# Strand pairing and helix packing on an NADPH-dependent FMN reductase

The surface covered by this 88-residue minibinder centered on a β-strand of its target, an NADPH-dependent FMN reductase, with helices on either side. The binder's first strand paired with that target strand, while its second helix lay against helices near the target's C-terminus.

Target sequence: MSKMQGNRECIFHDIANDLAEKAKNCDGFVFGSPVYYAHPSARLLAVMDRAFYSGSKNFAFKPAAAVLSARRAGTTASFDVINKHFTISSMPVVASTYWNHVYGRKAEDVQQDKEGLMTMYNIGKNMAWMIKCFALGKENGILHPDNEKILTDFIR

Starting binder: MDYSSFFIIFVKKKNNDSLDKLKKAIYEYFKSSDDEAAIPLFLEIFEVVESLSEDDFSFEIIFDDDGYIDFYDKDNPKKLKKFVKKFE

In silico complex, binder last:
């Protein structure tokens, strides 16, 4: 039992490093989670915190979207939590035609959420468009900026 | 157990691999699932992936289910078959 828990912690550390490395060769990202107490999965957040801390430059300037599912509430709060990883890391946030969520408890319920499913489909369309635009810009010499970072410490 | 579910899609500009094999493998893995958190995530995955595949993108999907993180790789369907066998 304790060995199984230790293996799970090692798996989290391994996956965070693997995510950061995979991001080098990717052009876009989608992070999806159900809602738990108005926040996304704690396991997703733990993995994202580590991957973005160690490898934020591998994600920078690449489009990203958060997508959420819930039985009844908490999707917009969870959406904001995930999006903050993107905005702190210079990642363009992919907009859609509503906030990125579906509602339902069972597959039948979710399938009836036509607006939610359309919103998910539109994320993919919009992300594809952004990636194509960035690739075209790069081919024509329009590169992302090399932003300066200055760190300050207000407590000495 | 449901508290740990999530997915990540890594998107790459890429060539013409078969998306249908990946979708079918994911569907066969979860077709009998009563996991309330996982089913909405699969429907979200399918809609985003369907839309992305119209523009010839390659992608890899990482899915966490019950604390085990697995990689779904459109470009390597044998990896997905290994995952399905693990749960049988």
């Amino acid at each position: 039992m304790s060995k199984m828990q230790g293996n799970r912690e090692c798996i989290f550390h391994d996956i965070a490093n693997d995510l950061a490395e995979k991001a080098k060769n990717c052009d876009g990202f989608v992070f999806g989670s159900p809602v738990y107490y108005a926040h996304p999965s704690a396991r997703l957040l733990a993995v994202m915190d580590r991957a973005f801390y160690s490898g934020s430059k591998n994600f920078a300037f690449k489009p990203a979207a958060a997508v959420l599912s819930a039985r009844r509430a908490g999707t917009t709060a969870s959406f904001d939590v995930i999006n903050k990883h993107f905005t702190i890391s210079s990642m363009p946030v992919v907009a859609s035609t509503y906030w990125n969520h579906v509602y339902g408890r069972k597959a039948e319920d979710v399938q009836q959420d036509k607006e939610g499913l359309m919103t998910m489909y539109n994320i993919g369309k919009n992300m594809a468009w952004m990636i194509k635009c960035f690739a075209l810009g790069k081919e024509n010499g329009i590169l992302h900026p090399d932003n300066e970072k200055i760190l300050t410490d207000f407590i000495r | 157990m449901d508290y740990s579910s999530f997915f990540i899609i890594f998107v790459k500009k890429k060539n013409n691999d078969s998306l249908d094999k990946l979708k079918k493998a994911i569907y066969e893995y979860f077709k009998s699932s009563d996991d309330e958190a996982a089913i909405p995530l699969f429907l979200e995955i399918f809609e985003v992936v369907e839309s992305l595949s119209e523009d010839d993108f390659s992608f890899e999907i990482i899915f966490d289910d019950d604390g085990y993180i697995d990689f779904y790789d459109k470009d390597n369907p044998k990896k997905l078959k290994k995952f399905v066998k693990k749960f049988e």

The structures were predicted and every verdict on binding was computed from their interfaces, so nothing here was measured. Each design was compared with the parent, the best design up to that point, and its edits were carried forward only if it improved on that parent.

## The binder's loops and second helix

The first design carried E54G + G67N. Binder Glu54 had made a hydrogen bond to target Tyr121 and a salt bridge to Lys125, and binder Gly67 a backbone hydrogen bond to target Arg43. By the model, the design was about as likely to bind as the parent. Neither new residue kept a steady contact, which suggests that these polar loop interactions contributed little.

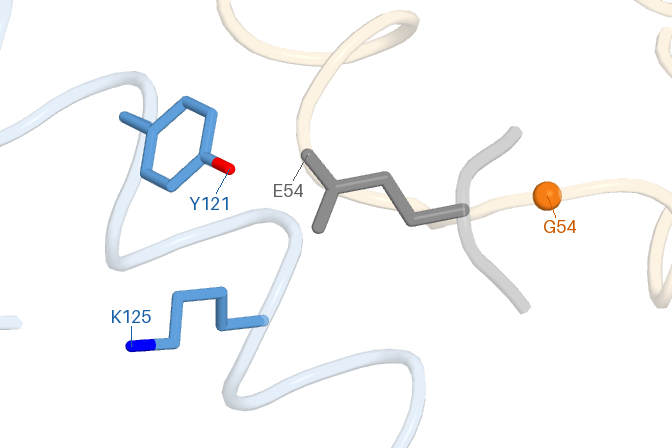
E54G beside target Tyr121 and Lys125, with the old side chain gray, the new one orange and target residues blue. Each close-up shows one of several predicted models, with close polar atoms joined by dashes; a bond that most other predictions lack is treated as absent in the text.

In F7W + L41M + E44Y, binder Phe7 had rested on target Gly32 and Val67, Leu41 on Ser33 and Pro34, and Glu44 on Val67, Val102 and Met120. The modelled chance of binding hardly moved. Trp7 added target Val30, Met41 kept the same partners, and Tyr44 spread across target Ser69, Val102, Val110, Leu117 and Met120. Broader contact alone was evidently not enough.

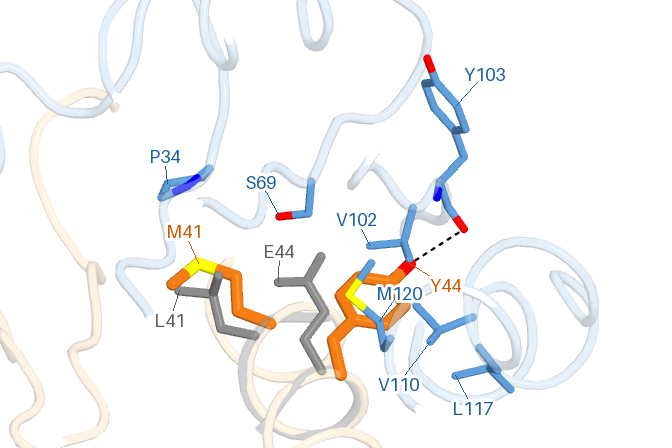
E44Y and L41M with target Pro34, Val102, Val110, Leu117 and Met120.

A38L + V48G changed binder Ala38, which had no steady contact, and Val48, which lay against target Met120. The model made this design far more likely to bind, and it became the parent. The binder shifted: Val11 reached target Met127, Lys13 reached Ile131, and Leu41 left Ser33 and Pro34 for Val67 and Met120. Leu38 still lacked a steady partner, while Gly48 only grazed target Tyr121, Gly124 and Lys125. Removing the valine side chain may have let the helices settle together, though neither edit was tested alone.

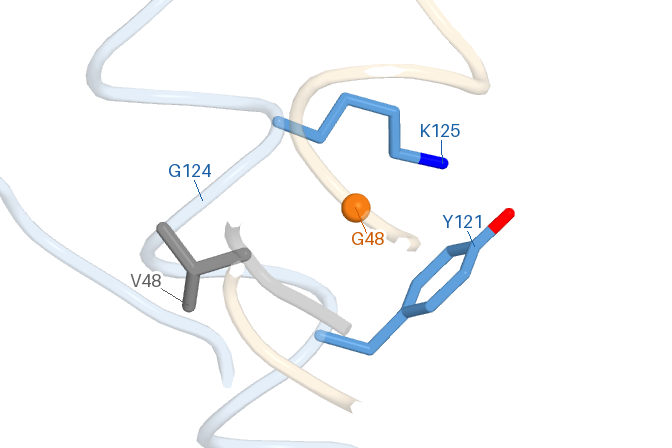
V48G near target Tyr121, Gly124 and Lys125, with the old binder laid onto the new pose.

## The paired strand and the helix beside it

Next came F7Y + D66N. Binder Phe7 had covered target Gly32 and Val67, whereas Asp66 had only brushed Arg43. Binding was predicted to be less likely. Tyr7 kept the backbone pairing with Gly32 but lost Val67, and Asn66 had no steady contact. A hydroxyl may be unwelcome in this nonpolar spot.

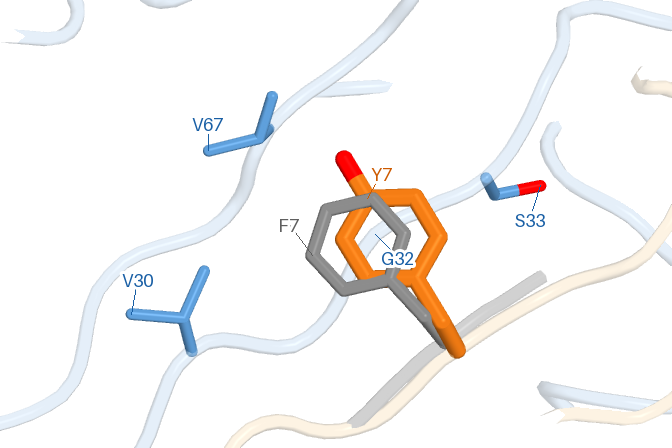
F7Y with target Val30, Gly32, Ser33 and Val67.

P40E + L52V replaced binder Pro40, which sat on target Val110 and Gln111, and Leu52, which sat on Lys125, Ala128 and Trp129. The result was far less likely to bind, by the model. Glu40 hydrogen-bonded to target Gln111, but the shorter Val52 no longer reached Trp129. The lost aromatic contact and a charge beside target Val110 could both have been costly.

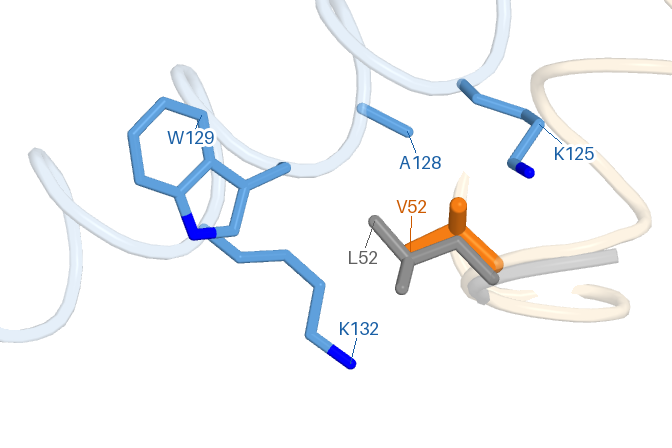
L52V with target Lys125, Ala128, Trp129 and Lys132.

Before V11L + E36V, binder Val11 had paired with the backbone of target Asp27 and Gly28 and touched Met127 and Ile131, while Glu36 skimmed Ala107. The model rated the design less likely to bind. Both replacements kept those contacts, leaving the drop largely unexplained. One possibility is that leucine, lacking a β-branch, favors a strand less than valine does.

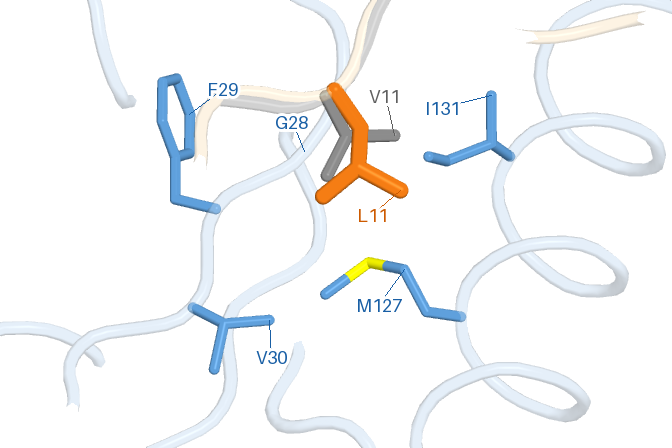
V11L with target Gly28, Val30, Met127 and Ile131.

F7L + L41W altered binder Phe7, on target Gly32 and Val67, and Leu41, on Val67 and Met120. The predicted likelihood of binding fell. Trp41 added target Val102, but Leu7 retained only its backbone pairing. Like tyrosine, and unlike tryptophan, leucine at position 7 lost target Val67, hinting that this contact mattered.

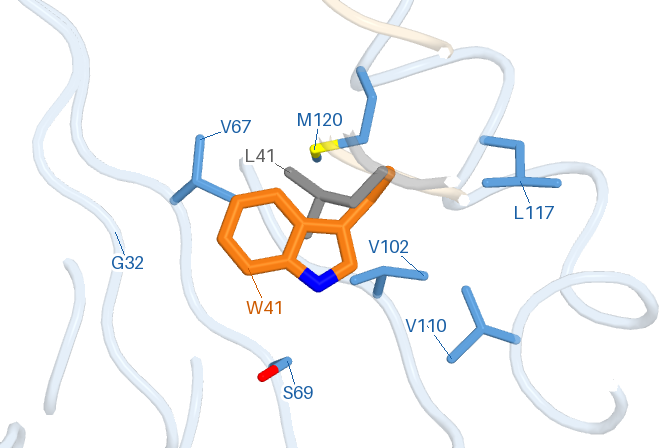
L41W with target Val67, Val102, Val110 and Met120.

With S4H + V11I, the edits fell on binder Ser4, in faint contact with target Pro34 and Tyr36, and on Val11, next to Gly28, Met127 and Ile131. This design was neither more nor less likely to bind in the model. His4 gained packing and backbone hydrogen bonds with target Tyr36 and Arg43, to no evident benefit. Ile11, β-branched like valine, preserved the old contacts.

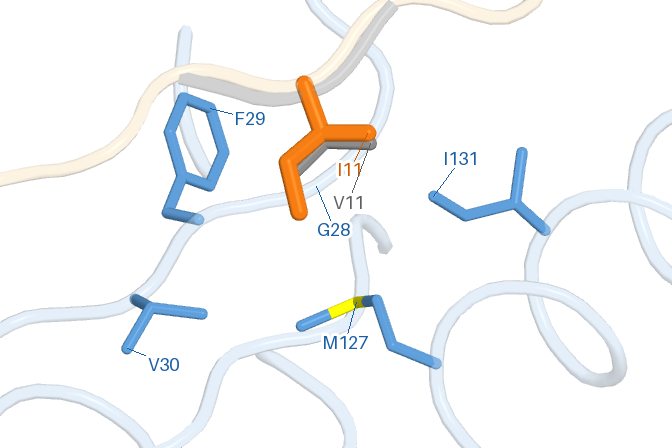
V11I with target Gly28, Val30, Met127 and Ile131.

## Along the target's C-terminal helices

P40V + S51E + F57Y changed binder Pro40, on target Val110 and Gln111; Ser51, hydrogen-bonded to Tyr121; and Phe57, on Ala128, Ile131 and Lys132. By the model, binding became far less likely. Val40 added target Ala107 and Glu51 formed a salt bridge with Lys125. However, Tyr57 lost target Ala128, binder Val11 lost Met127, and binder Lys13 lost Ile131 and Ala135. Loosening this nonpolar cluster probably outweighed the new ion pair.

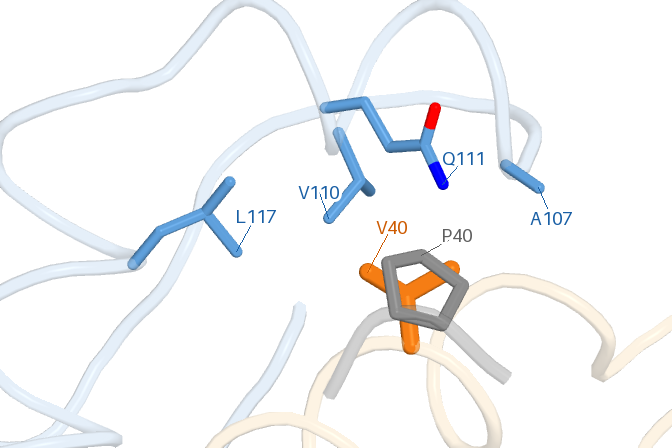
P40V with target Ala107, Val110, Gln111 and Leu117.

In P40R + I62L, binder Pro40 had again been against target Val110 and Gln111, and Ile62 against Leu19. The design was less likely to bind, according to the model. Arg40 traded target Val110 for Leu117, and Leu62 left Leu19, merely grazing Ile15. Either loss of close nonpolar packing could account for the decline.

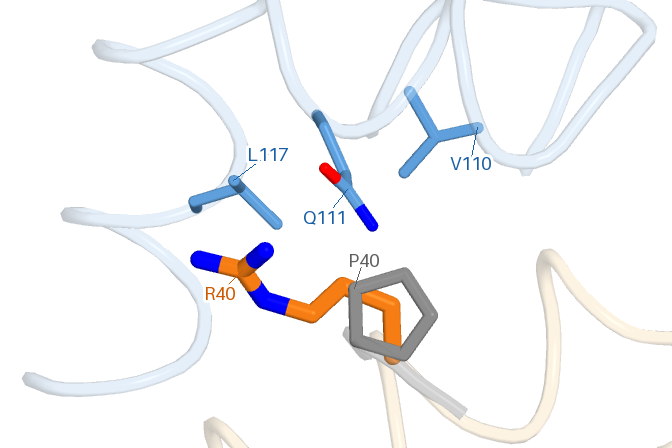
P40R with target Val110, Gln111 and Leu117.

I9V + E44Q involved binder Ile9, paired with and resting on target Val30, and Glu44, which touched Leu117. The model judged it far less likely to bind. Val9 kept its partner and Gln44 added target Met120 and Tyr121, although binder Val11 lost Met127. The contacts did not explain so large a fall, but a smaller side chain mid-strand might leave a cavity.

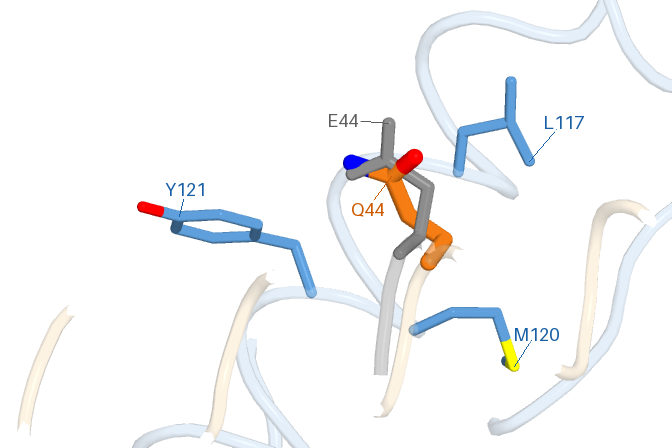
E44Q with target Leu117, Met120 and Tyr121.

## The start of the strand and the end of the helix

F6Y + I8L + L52F replaced binder Phe6, on target Arg43 and Leu44; Ile8, on Phe31 and Leu44; and Leu52, on Lys125, Ala128 and Trp129. This design was more likely to bind by the model and took over as parent. Tyr6 kept its partners, Leu8 exchanged target Leu44 for Leu19, and Phe52 extended to Lys132. Binder Tyr3 and Ser5 also gained backbone hydrogen bonds to target Ser41. Fuller packing at both sites is a plausible cause, but no edit can be credited alone.

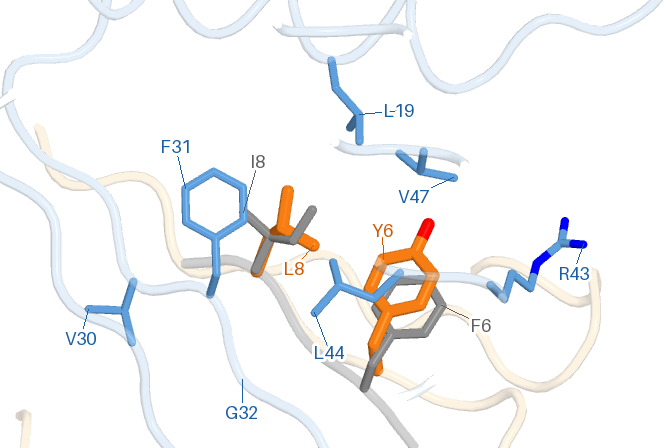
F6Y and I8L with target Leu19, Phe31, Arg43 and Leu44.

S5E + L8I + E44K edited binder Ser5, bonded to target Ser41; Leu8, on Leu19 and Phe31; and Glu44, on Leu117, Met120 and Tyr121. Its computed chance of binding was lower. Glu5 hydrogen-bonded to target Ser41 and touched Arg43, Ile8 swung from Leu19 back to Leu44, and Lys44 kept only Leu117. Poorer packing at position 8 or 44 may have been responsible.

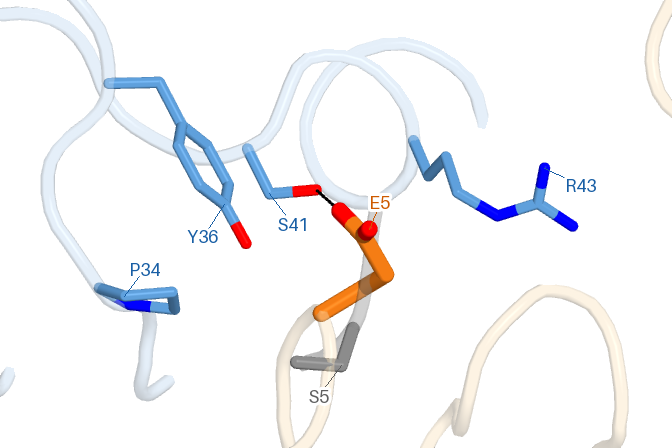
S5E with target Pro34, Tyr36, Ser41 and Arg43.

S5E + V49F combined the same edit of binder Ser5, next to target Ser41, with one at Val49, which lay on target Gly124. The model found binding about as likely as before. Glu5 again engaged target Ser41 and Arg43. Phe49 added target Met127 and Ala128 while binder Val11 lost Met127, so one contact may simply have replaced another. Glu5 seemed tolerable, pointing to the other edits for the preceding drop.

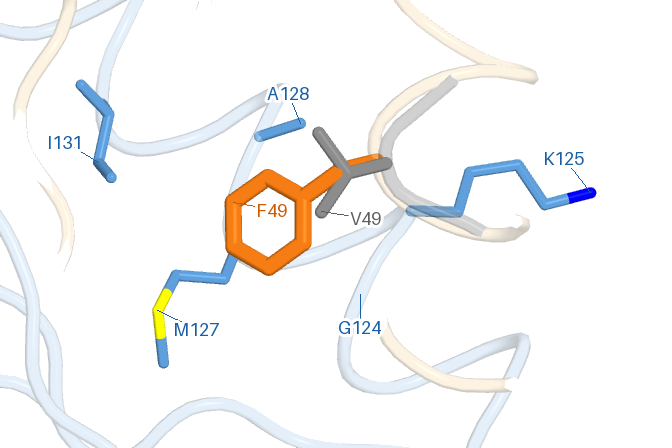
V49F with target Gly124, Met127, Ala128 and Ile131.

## The far end of the paired strand

F10V + V11Y changed neighbors on opposite faces of the binder strand. Phe10 had lain among target Leu19, Lys22, Cys26 and Phe29, and Val11 against Gly28, Met127 and Ile131. Binding was less likely in the model. The binder moved, with Val10 taking over the pairing to target Gly28 and Tyr11 displaced to Asn25 and Cys26. Reversing the large and small side chains apparently pushed the strand out of register.

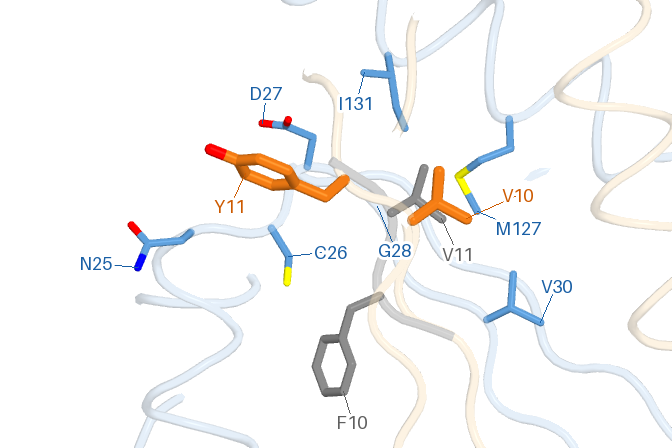
F10V and V11Y with target Asn25, Cys26, Gly28 and Ile131.

F10L + V11I addressed the same binder pair, Phe10 by target Leu19 and Phe29 and Val11 by Met127 and Ile131. It too was predicted less likely to bind. Ile11 kept valine's contacts, but Leu10 fell short of target Leu19, and the backbone bonds to Ser41 disappeared. Since Ile11 had been tolerated earlier, losing the ring was the likelier cause.

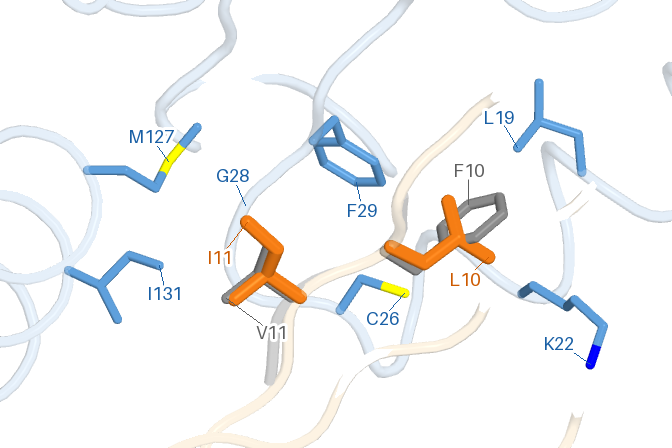
V11I and F10L with target Leu19, Phe29, Met127 and Ile131.

In V11I + K13E, binder Val11 had the same partners, and Lys13 had bonded through its backbone to target Asp27 while touching Ile131, Lys132 and Ala135. The modelled likelihood of binding was essentially unchanged. Ile11 again matched valine. Glu13 formed a salt bridge with target Lys132 but gave up Ala135, perhaps an even exchange.

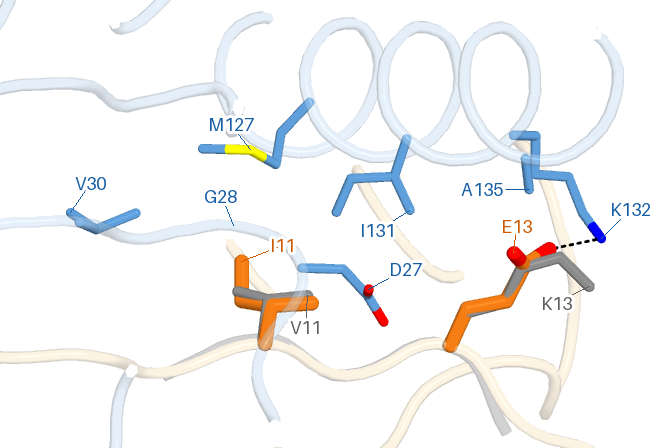
V11I and K13E with target Asp27, Ile131, Lys132 and Ala135.

V11K + P40F replaced binder Val11, beside target Gly28, Met127 and Ile131, and Pro40, by now on Ala107, Val110 and Gln111. The model put this design far below the parent in likelihood of binding. The binder shifted, Lys11 lost the strand pairing and ended near the like charge of target Lys22, and Phe40 kept only Ala107. A charge probably could not occupy valine's nonpolar site, though the bulky ring may also have contributed.

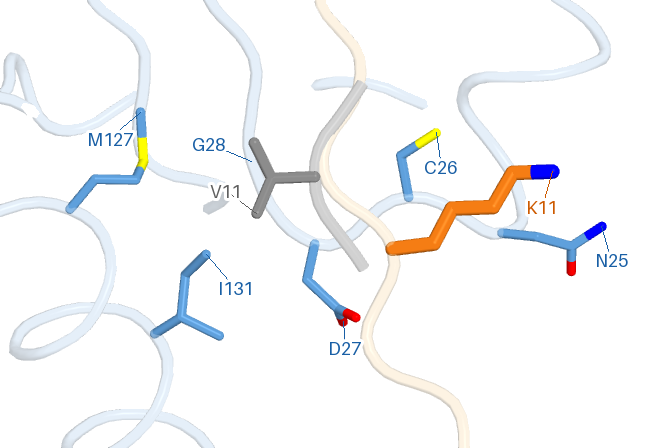
V11K with target Cys26, Asp27, Gly28, Met127 and Ile131.

## What the surface favored

The best design carried A38L + V48G and F6Y + I8L + L52F. By the model it was far more likely to bind than the starting binder, and its interface was predicted with confidence.

Final binder: MDYSSYFLIFVKKKNNDSLDKLKKAIYEYFKSSDDEALIPLFLEIFEGVESFSEDDFSFEIIFDDDGYIDFYDKDNPKKLKKFVKKFE

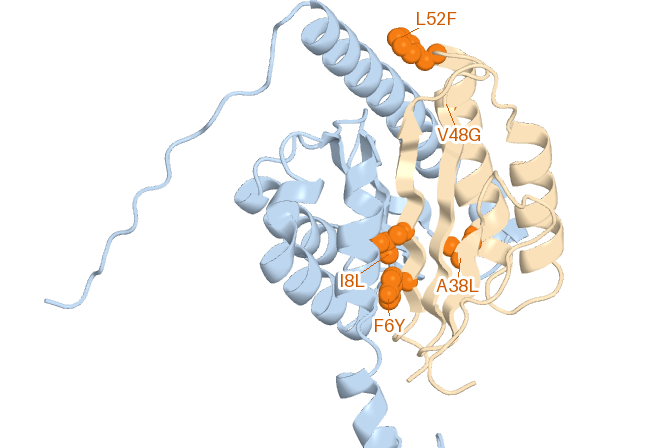
The whole final complex, with the target pale blue, the binder pale orange and side chains that differ from the start as orange spheres.

The predictions favored a binder strand whose positions 7, 9 and 11 paired with target Gly32, Val30, Gly28 and Asp27. Its preferred side chains were nonpolar: an aromatic reaching target Val67 at 7, isoleucine at 9, and valine or isoleucine at 11. On the other face, Leu8 and Phe10 met target Leu19, assisted by binder Ile62.

Along the binder helix, the predictions favored compact Pro40 against target Val110, glutamate at 44, minimal bulk at 48 and a large nonpolar residue at 52 reaching target Trp129, with binder Phe57 nearby. Because edits came in groups, these preferences remain inferences. They argued against tyrosine or lysine at 11, smaller side chains at 9, 10 or 52, and replacing Pro40. Extra salt bridges and peripheral hydrogen bonds brought no predicted gain that could stand in for strand pairing and close packing.